Biochemist: A phenylalanine ringed by leucines and valines marks the binding site on our target, a bacterial DUF1579 domain-containing protein.

The target is: MTTDFIGRPHDFDFLVGRWHIANRRLRERHVGCTEWIHFDATTQAFSHLGGLVSVDDNVFTDLGAGGLSFRTLDVAARRWNIYWVSSRDGKLSAPVSGGWNGDRGEFLGTDEDGGRTVRARFLWERLGPDRARWSQDFATIGQDGAPDGPWETNWVMDFSRLAG

The starting minibinder is: MARNYSFETLMNFMRQLVESMDGSISKRQIEIILKAFLILMKENGKSEEQIEEAKKEFKERVKEKK

Predicted complex (target, then binder):
């Protein structure tokens, strides 16, 4: 974790409640694609253990699929770990880890894309009490394990709070 | 929750979560993760008996991983 992004209790409390999510996802990654697939989702988020745990349950409206975000704060490390569990098969994705700097959150890890390991970055923005944004970036990794390409954003979620 | 995950799905999640733990993970962090997982089970409507079973298995798997 960089010195600019620190995890603190209650960092995800802004997310508590119900949200509509306007999604866009890049059709193909790291090929210069400019085509985005758009779909809707809803989520309901909760905070537990005095702000040390954040959970939300995403449902992609037209797909019948979704997943669970499970976020825990490592207090000593001042670092959040964010896990994704697919509703399709219950598999846990490798976590991303990070924290917040003001209203911007940055979380780093690795993921798999087409059988290839990639660098993964989640970016969060708190945009007031009823708006937020999350995005996912991938970067390809060279044979020596170092990044060999720029970050490419491949998924954006625009959150709008729902009543109730 | 908007979705009710099955007991077996949640147990598989717990097993993978323990497997992903860094060997240097602190006792405090392990306890936070266990508490968070048990809350998840309660929110998914699991019985006290199921929750106790999960707690027991979590502790056993953490002990084995050491």
């Amino acid at each position: 974790m960089t010195t600019d992004f620190i995890g603190r209790p209650h960092d995800f409390d802004f997310l508590v409640g119900r949200w509509h999510i306007a999604n866009r996802r890049l059709r193909e990654r790291h090929v210069g694609c400019t085509e985005w697939i758009h779909f809707d989702a809803t989520t309901q988020a909760f905070s537990h253990l005095g702000g040390l745990v954040s959970v939300d349950d995403n449902v992609f409206t037209d797909l019948g699929a979704g997943g669970l975000s499970f976020r825990t704060l490592d207090v000593a490390a001042r670092r959040w770990n964010i896990y994704w569990v697919s509703s399709r098969d219950g598999k846990l994705s490798a976590p991303v880890s990070g924290g917040w700097n003001g209203d911007r959150g940055e979380f780093l890890g690795t993921d798999e894309d087409g059988g290839r390991t990639v660098r993964a970055r989640f970016l969060w923005e708190r945009l007031g009490p009823d708006r937020a944004r999350w995005s996912q970036d991938f970067a390809t990794i060279g044979q020596d394990g170092a990044p060999d390409g720029p970050w490419e954003t491949n998924w954006v979620m625009d959150f709008s709070r729902l009543a109730g | 929750m908007a979705r009710n995950y099955s007991f077996e799905t949640l147990m598989n999640f717990m097993r993978q979560l323990v497997e992903s733990m860094d060997g240097s993970i602190s006792k405090r962090q392990i306890e936070i993760i266990l508490k968070a997982f048990l809350i998840l089970m309660k929110e998914n409507g699991k019985s006290e008996e199921q929750i106790e079973e999960a707690k027991k298995e979590f502790k056993e798997r953490v002990k084995e991983k050491k």

How do they meet?

Structural biologist: Every structure and outcome here is computed, and none is measured. Two binder helices cover the target's strands around that residue, Phe70, while the binder's N-terminal loop reaches target Asp57 and Ser87.

Biochemist: The first step is Arg3Ile in that loop. The arginine hydrogen-bonds to target Ser87 and, through its backbone, to Asp57. What happens?

Structural biologist: It scores below the start. No reliable binding geometry emerges, so the cause is unclear.

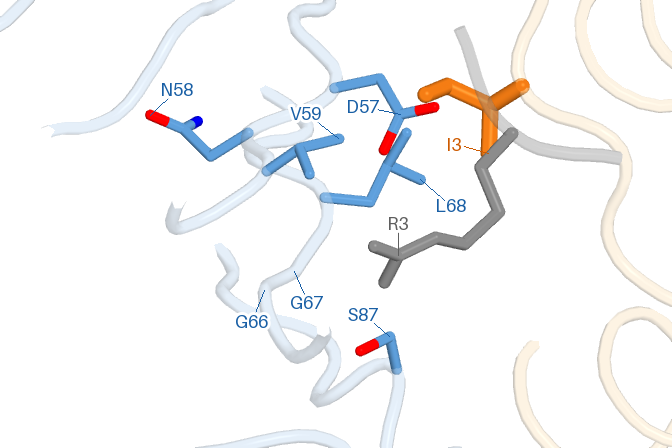
Arg3Ile near target Asp57 and Ser87, with the old side chain gray, the new one orange and target residues blue. These views use one predicted model apiece and draw its polar contacts as dashes; some don't hold up in repeat predictions, and the text doesn't count them.

Biochemist: What about Leu40Gln in helix 2, where leucine rests against target Leu68?

Structural biologist: Predicted affinity decreases. The binder's placement is uncertain, but a polar amide probably suits this greasy patch poorly.

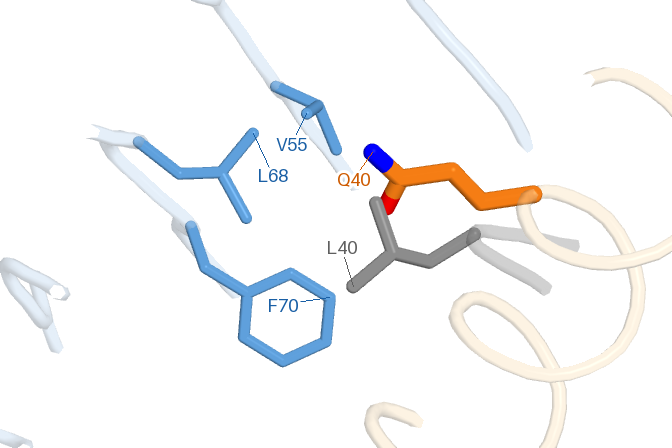
Leu40Gln beside target Val55, Leu68 and Phe70.

Biochemist: And Arg28His, where helix 2 meets target Val75?

Structural biologist: It is predicted to be neutral, and arginine stays. Histidine makes no lasting contact, suggesting that touching Val75 matters little.

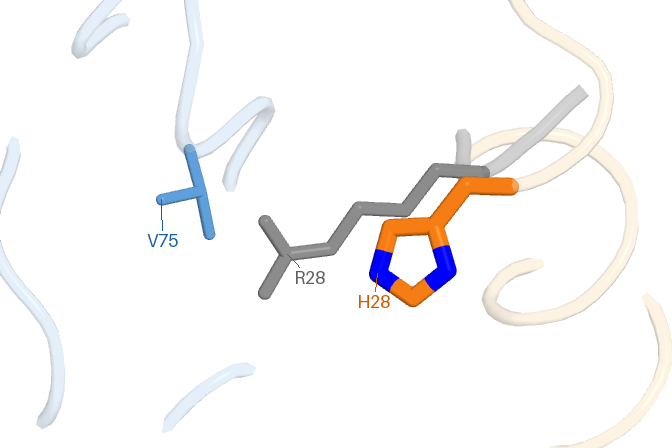
Arg28His near target Val75.

Biochemist: Next door, binder Gln29 lies against target Asp74. How does Gln29Tyr fare?

Structural biologist: It scores far above the start and becomes the running best. Tyrosine hydrogen-bonds to target Thr72 and Asn81 and lies along Thr72, Leu73 and Asp74. It likely succeeds by combining a broad ring with a polar tip.

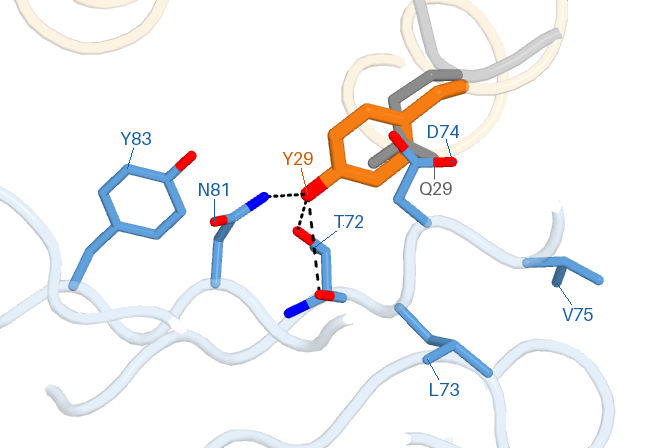
Gln29Tyr among target Thr72, Leu73, Asp74 and Asn81.

Biochemist: In that design, binder Arg3 only grazes target Asp57. What does Arg3Lys do?

Structural biologist: Predicted affinity decreases sharply. Lysine keeps the charge and brushes target Asp57 and Val59, so these contacts hardly explain the drop.

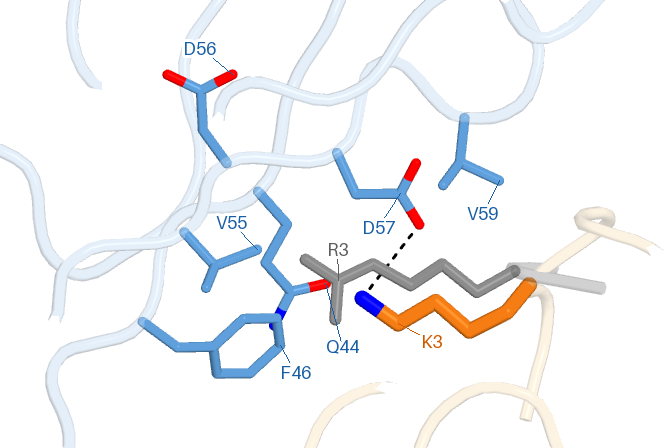
Arg3Lys near target Asp57 and Val59.

Biochemist: And Tyr29Glu, replacing the ring bonded to target Thr72 and Asn81?

Structural biologist: That is predicted to be severely damaging, with no dependable model of the complex. Glutamate gives up the aromatic surface and may be repelled by target Asp74.

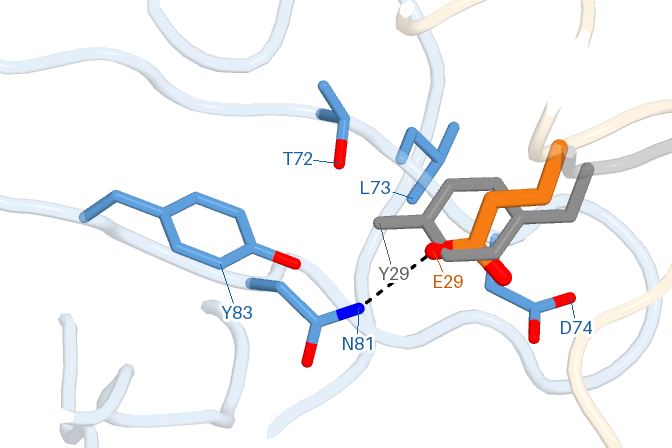
Tyr29Glu near target Thr72, Asp74 and Asn81.

Biochemist: In the binder's loop, Tyr5 hydrogen-bonds to target Asp57 and touches Leu68 and Ser87. What of Tyr5Phe?

Structural biologist: It scores far below the running best. The ring contacts target Gly67, Leu68 and Ser87, but the bond to Asp57 is gone. This version of the binder may depend on that hydroxyl.

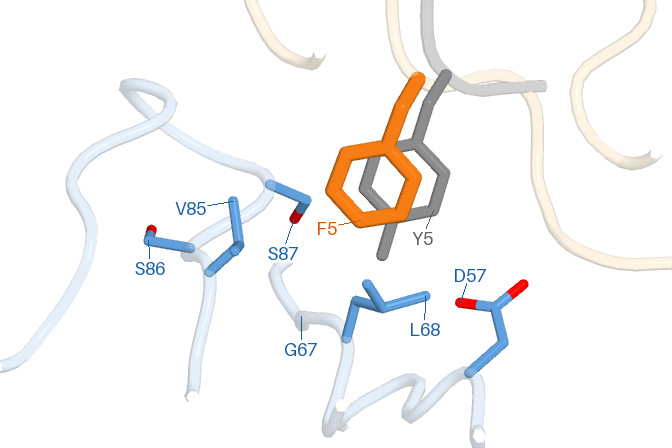
Tyr5Phe beside target Asp57, Leu68 and Ser87.

Biochemist: Ile32Phe changes a helix 2 residue that skims target Leu49, Leu52 and Val53. The result?

Structural biologist: A large decrease in predicted affinity. The binder cannot be placed with confidence; perhaps the ring is too bulky.

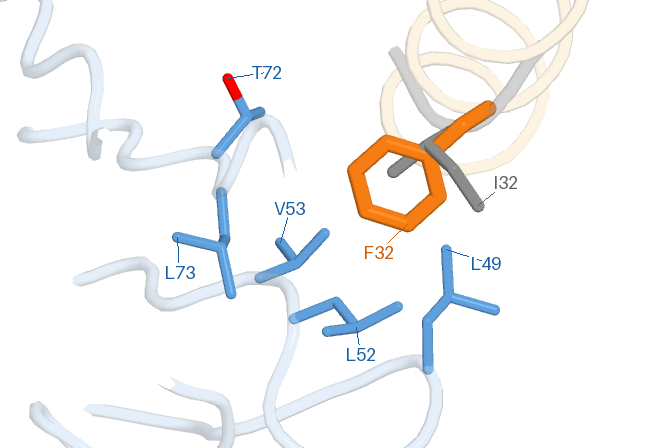
Ile32Phe near target Leu49, Leu52 and Val53.

Biochemist: And Phe37Met, where the same helix lightly touches target Phe70?

Structural biologist: It is predicted to be strongly deleterious, leaving the docking unresolved. So faint a contact explains little, though the ring might support the binder's own fold.

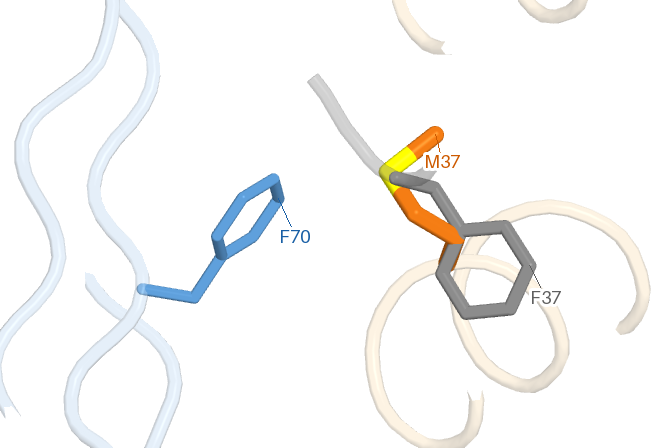
Phe37Met near target Phe70.

Biochemist: Binder Ile33, also in helix 2, just reaches target Phe70 and Thr72. How about Ile33Gln?

Structural biologist: Predicted affinity increases, and the substitution is kept. Glutamine hydrogen-bonds to target Thr72 and Tyr83, apparently satisfying hydroxyls that isoleucine cannot.

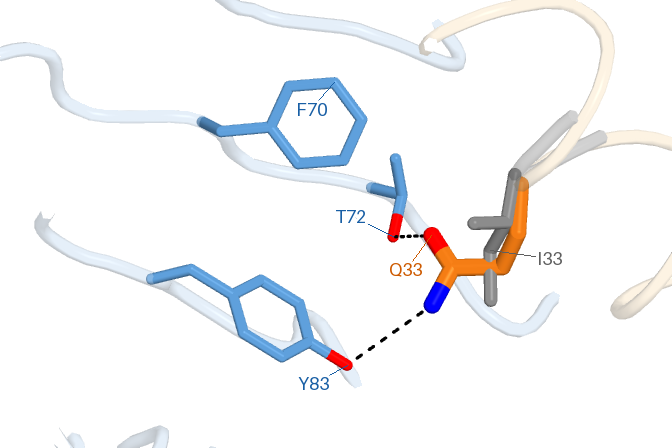
Ile33Gln beside target Phe70, Thr72 and Tyr83.

Biochemist: Binder Leu40 still leans on target Leu68. What does Leu40Ile give?

Structural biologist: It is predicted to be beneficial and joins the running best. Isoleucine contacts target Val55 and Phe70 as well as Leu68, so branching nearer the backbone seems to fit this patch better.

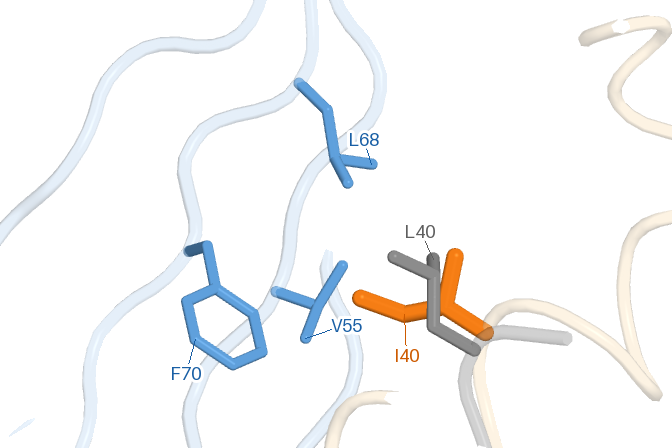
Leu40Ile beside target Val55, Leu68 and Phe70.

Biochemist: Phe37Tyr adds a hydroxyl to the ring that grazes target Phe70. What follows?

Structural biologist: It scores far below the running best, with no trustworthy placement. Taken with methionine, this suggests a need for a ring that is wholly nonpolar.

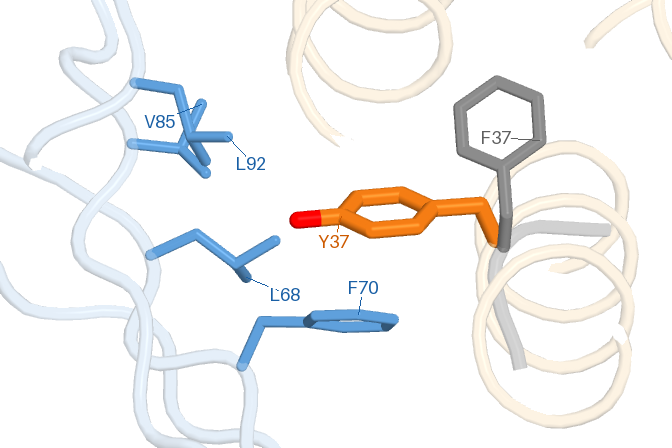
Phe37Tyr near target Leu68, Phe70, Val85 and Leu92.

Biochemist: Next is Arg3Ile + Tyr5Phe + Phe13Val. Here Arg3 brushes target Gln44, Phe46 and Asp57, while Tyr5 bonds to target Asp57 and the Leu68 backbone. Phe13, in helix 1, covers target Phe70, Val85 and Leu92.

Structural biologist: The combination is predicted to be advantageous, and all three carry forward. Ile3 makes a backbone hydrogen bond to target Asp57 and nestles against Val59, Gly66, Gly67 and Ser87. Phe5 spreads over target Leu68, Val85, Ser86 and Ser87, while Val13 retains only Val85.

Both loop substitutions lose ground singly in earlier designs. Perhaps together they let the loop settle differently, but other positions differ too, so no single change earns the credit.

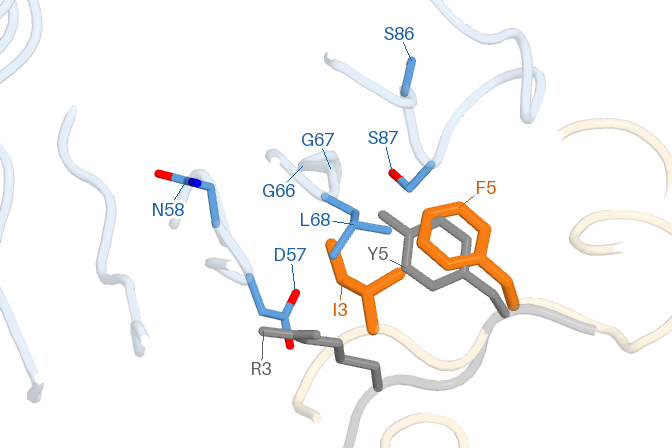
Arg3Ile + Tyr5Phe near target Asp57, Gly67, Leu68 and Ser87.

Biochemist: And Ala2Ser, where the loop's backbone bonds to target Asp57?

Structural biologist: It is predicted to be tolerated, without gain, so alanine remains. Serine keeps the bond, as one might expect of a backbone interaction.

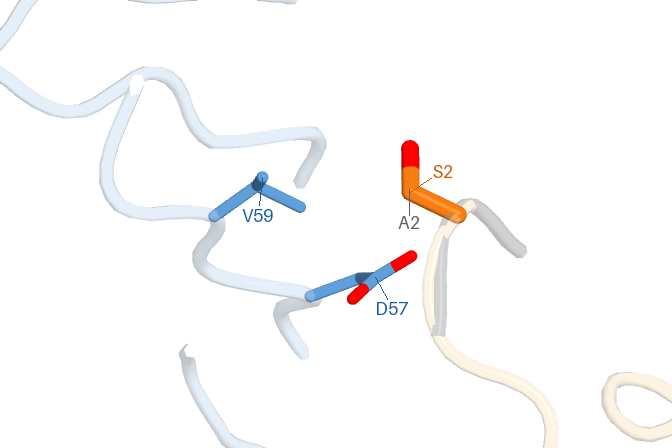
Ala2Ser near target Asp57 and Val59.

Biochemist: What about Ile3Lys + Tyr29Arg + Gln33Ala? Ile3 sits by target Asp57 and Val59, Tyr29 bonds to target Thr72 and Asn81, and Gln33 to target Thr72 and Tyr83.

Structural biologist: Predicted affinity decreases steeply, and no convincing complex appears. Disturbing both loop and helix contacts probably costs too much, though the effects cannot be separated.

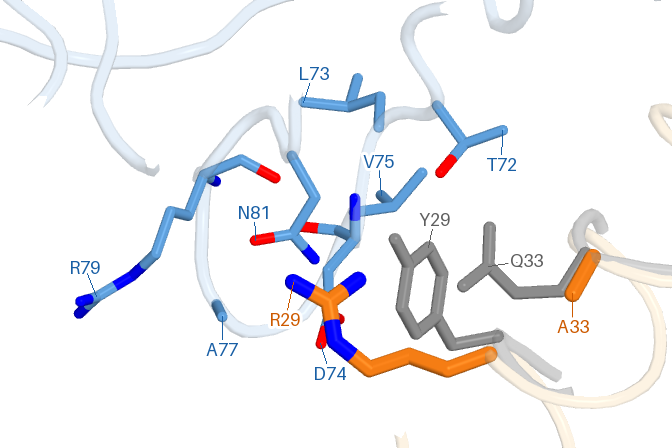
Tyr29Arg + Gln33Ala near target Thr72, Asp74 and Asn81.

Biochemist: And Gln33Ala + Lys35Gln + Ile51Lys? Gln33 has those same bonds, Lys35 in helix 2 touches target Leu49, and Ile51 in helix 3 has no stable target contact.

Structural biologist: This scores below the running best. Gln35 still meets target Leu49 and Lys51 finds no partner, while Ala33 scarcely reaches target Thr72. The lost hydrogen bonds are a plausible cause, but this step does not isolate them.

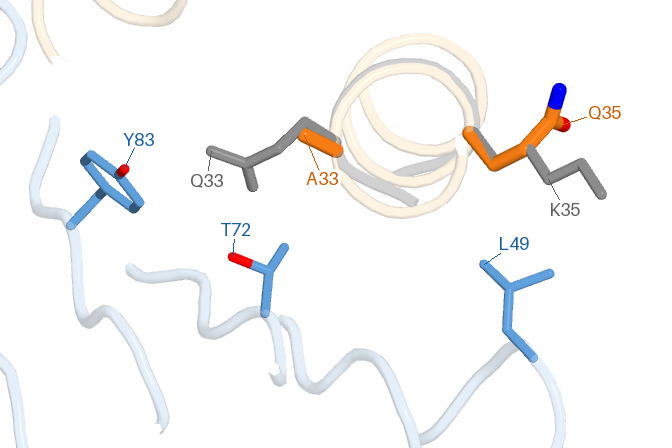
Gln33Ala + Lys35Gln near target Leu49, Thr72 and Tyr83.

Biochemist: Ala2Val + Phe5Thr + Tyr29Trp alters the alanine bonded to target Asp57, the ring on target Leu68 and Val85, and the ring along target Thr72. How does it do?

Structural biologist: It is predicted to be highly damaging, and its contacts are uncertain. Threonine may cover too little surface, or tryptophan may fit poorly where tyrosine bonds.

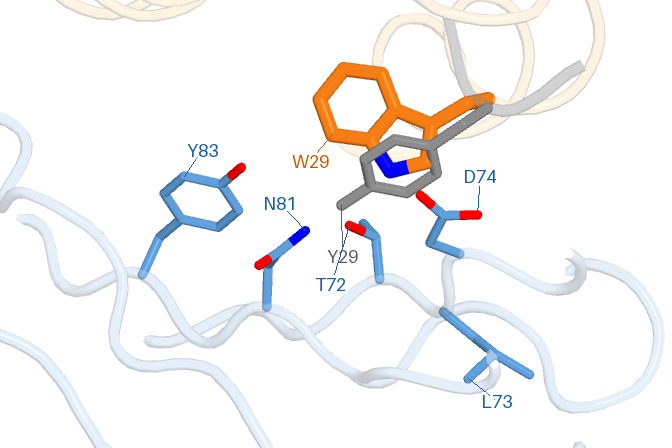
Tyr29Trp near target Thr72, Asp74 and Asn81.

Biochemist: What of Ala2Phe + Ile3Leu + Glu43Leu? The first two residues bond through their backbones to target Asp57, and Glu43 in helix 2 bonds to target His48.

Structural biologist: It scores about level with the running best and is not adopted. Leu3 keeps its bond, Phe2 simply rests on target Asp57, and Leu43 meets target Val55. New packing may offset the lost hydrogen bonds.

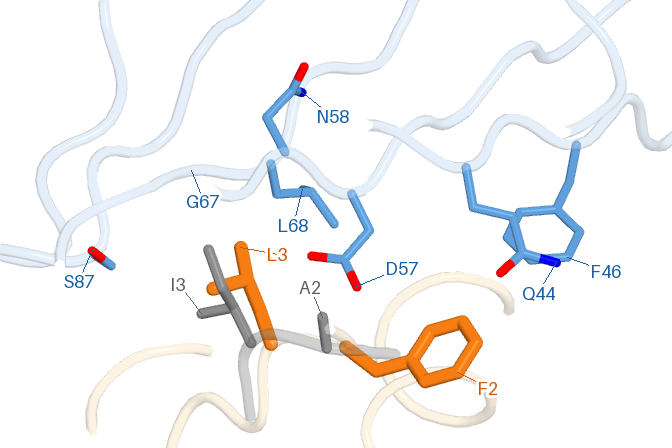
Ala2Phe + Ile3Leu near target Asp57, Gly67 and Leu68.

Biochemist: And Met1Arg, where the binder's tip lies against target Asp57?

Structural biologist: Predicted affinity is essentially unchanged, so methionine stays. Arginine forms a salt bridge with Asp57, but binder Ile3 loses its backbone bond to that residue, possibly an even trade.

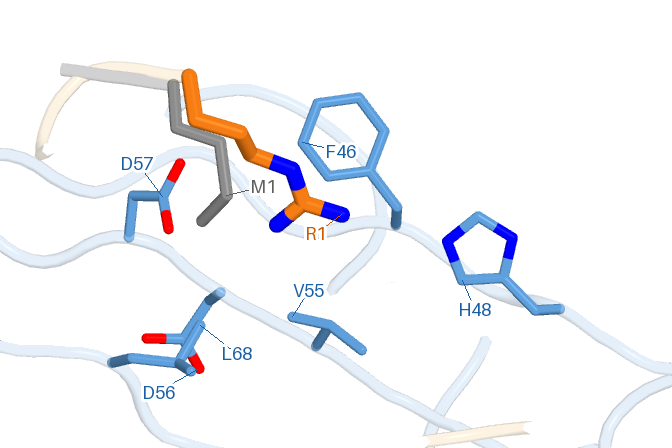
Met1Arg near target Phe46, Val55 and Asp57.

Biochemist: Which design comes out best overall?

Structural biologist: The one carrying Arg3Ile + Tyr5Phe + Phe13Val + Gln29Tyr + Ile33Gln + Leu40Ile. It scores far above the start, with a confidently predicted interface.

Its sequence is: MAINFSFETLMNVMRQLVESMDGSISKRYIEIQLKAFLIIMKENGKSEEQIEEAKKEFKERVKEKK

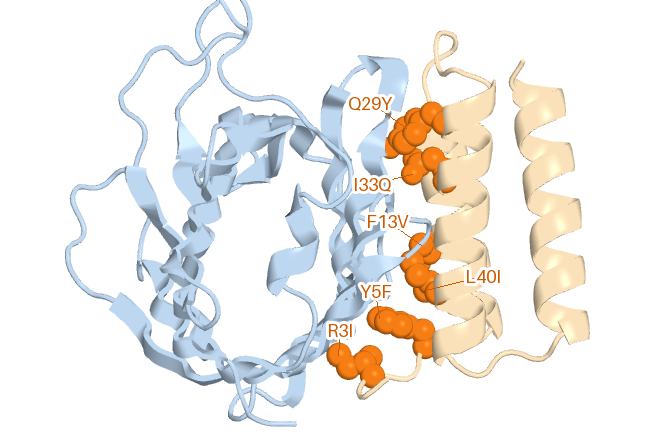
The whole final complex, with the target pale blue, the binder pale orange and side chains that differ from the start as orange spheres.

Biochemist: So what does this target want from a binder?

Structural biologist: On the binder's second helix, the predictions favor tyrosine at 29 and glutamine at 33, which between them hydrogen-bond to target Thr72, Asn81 and Tyr83. They also favor isoleucine at 40 for the hydrophobic patch of target Val55, Leu68 and Phe70. In the loop, they favor backbone bonding to target Asp57, with nonpolar Ile3 and Phe5 introduced as a set alongside Val13 in helix 1.

Binder positions 1, 2 and 28 look more forgiving. The predictions argue against glutamate at 29, glutamine at 40, lysine at 3, a bulky ring at 32, and replacing Phe37, even though it hardly meets the target.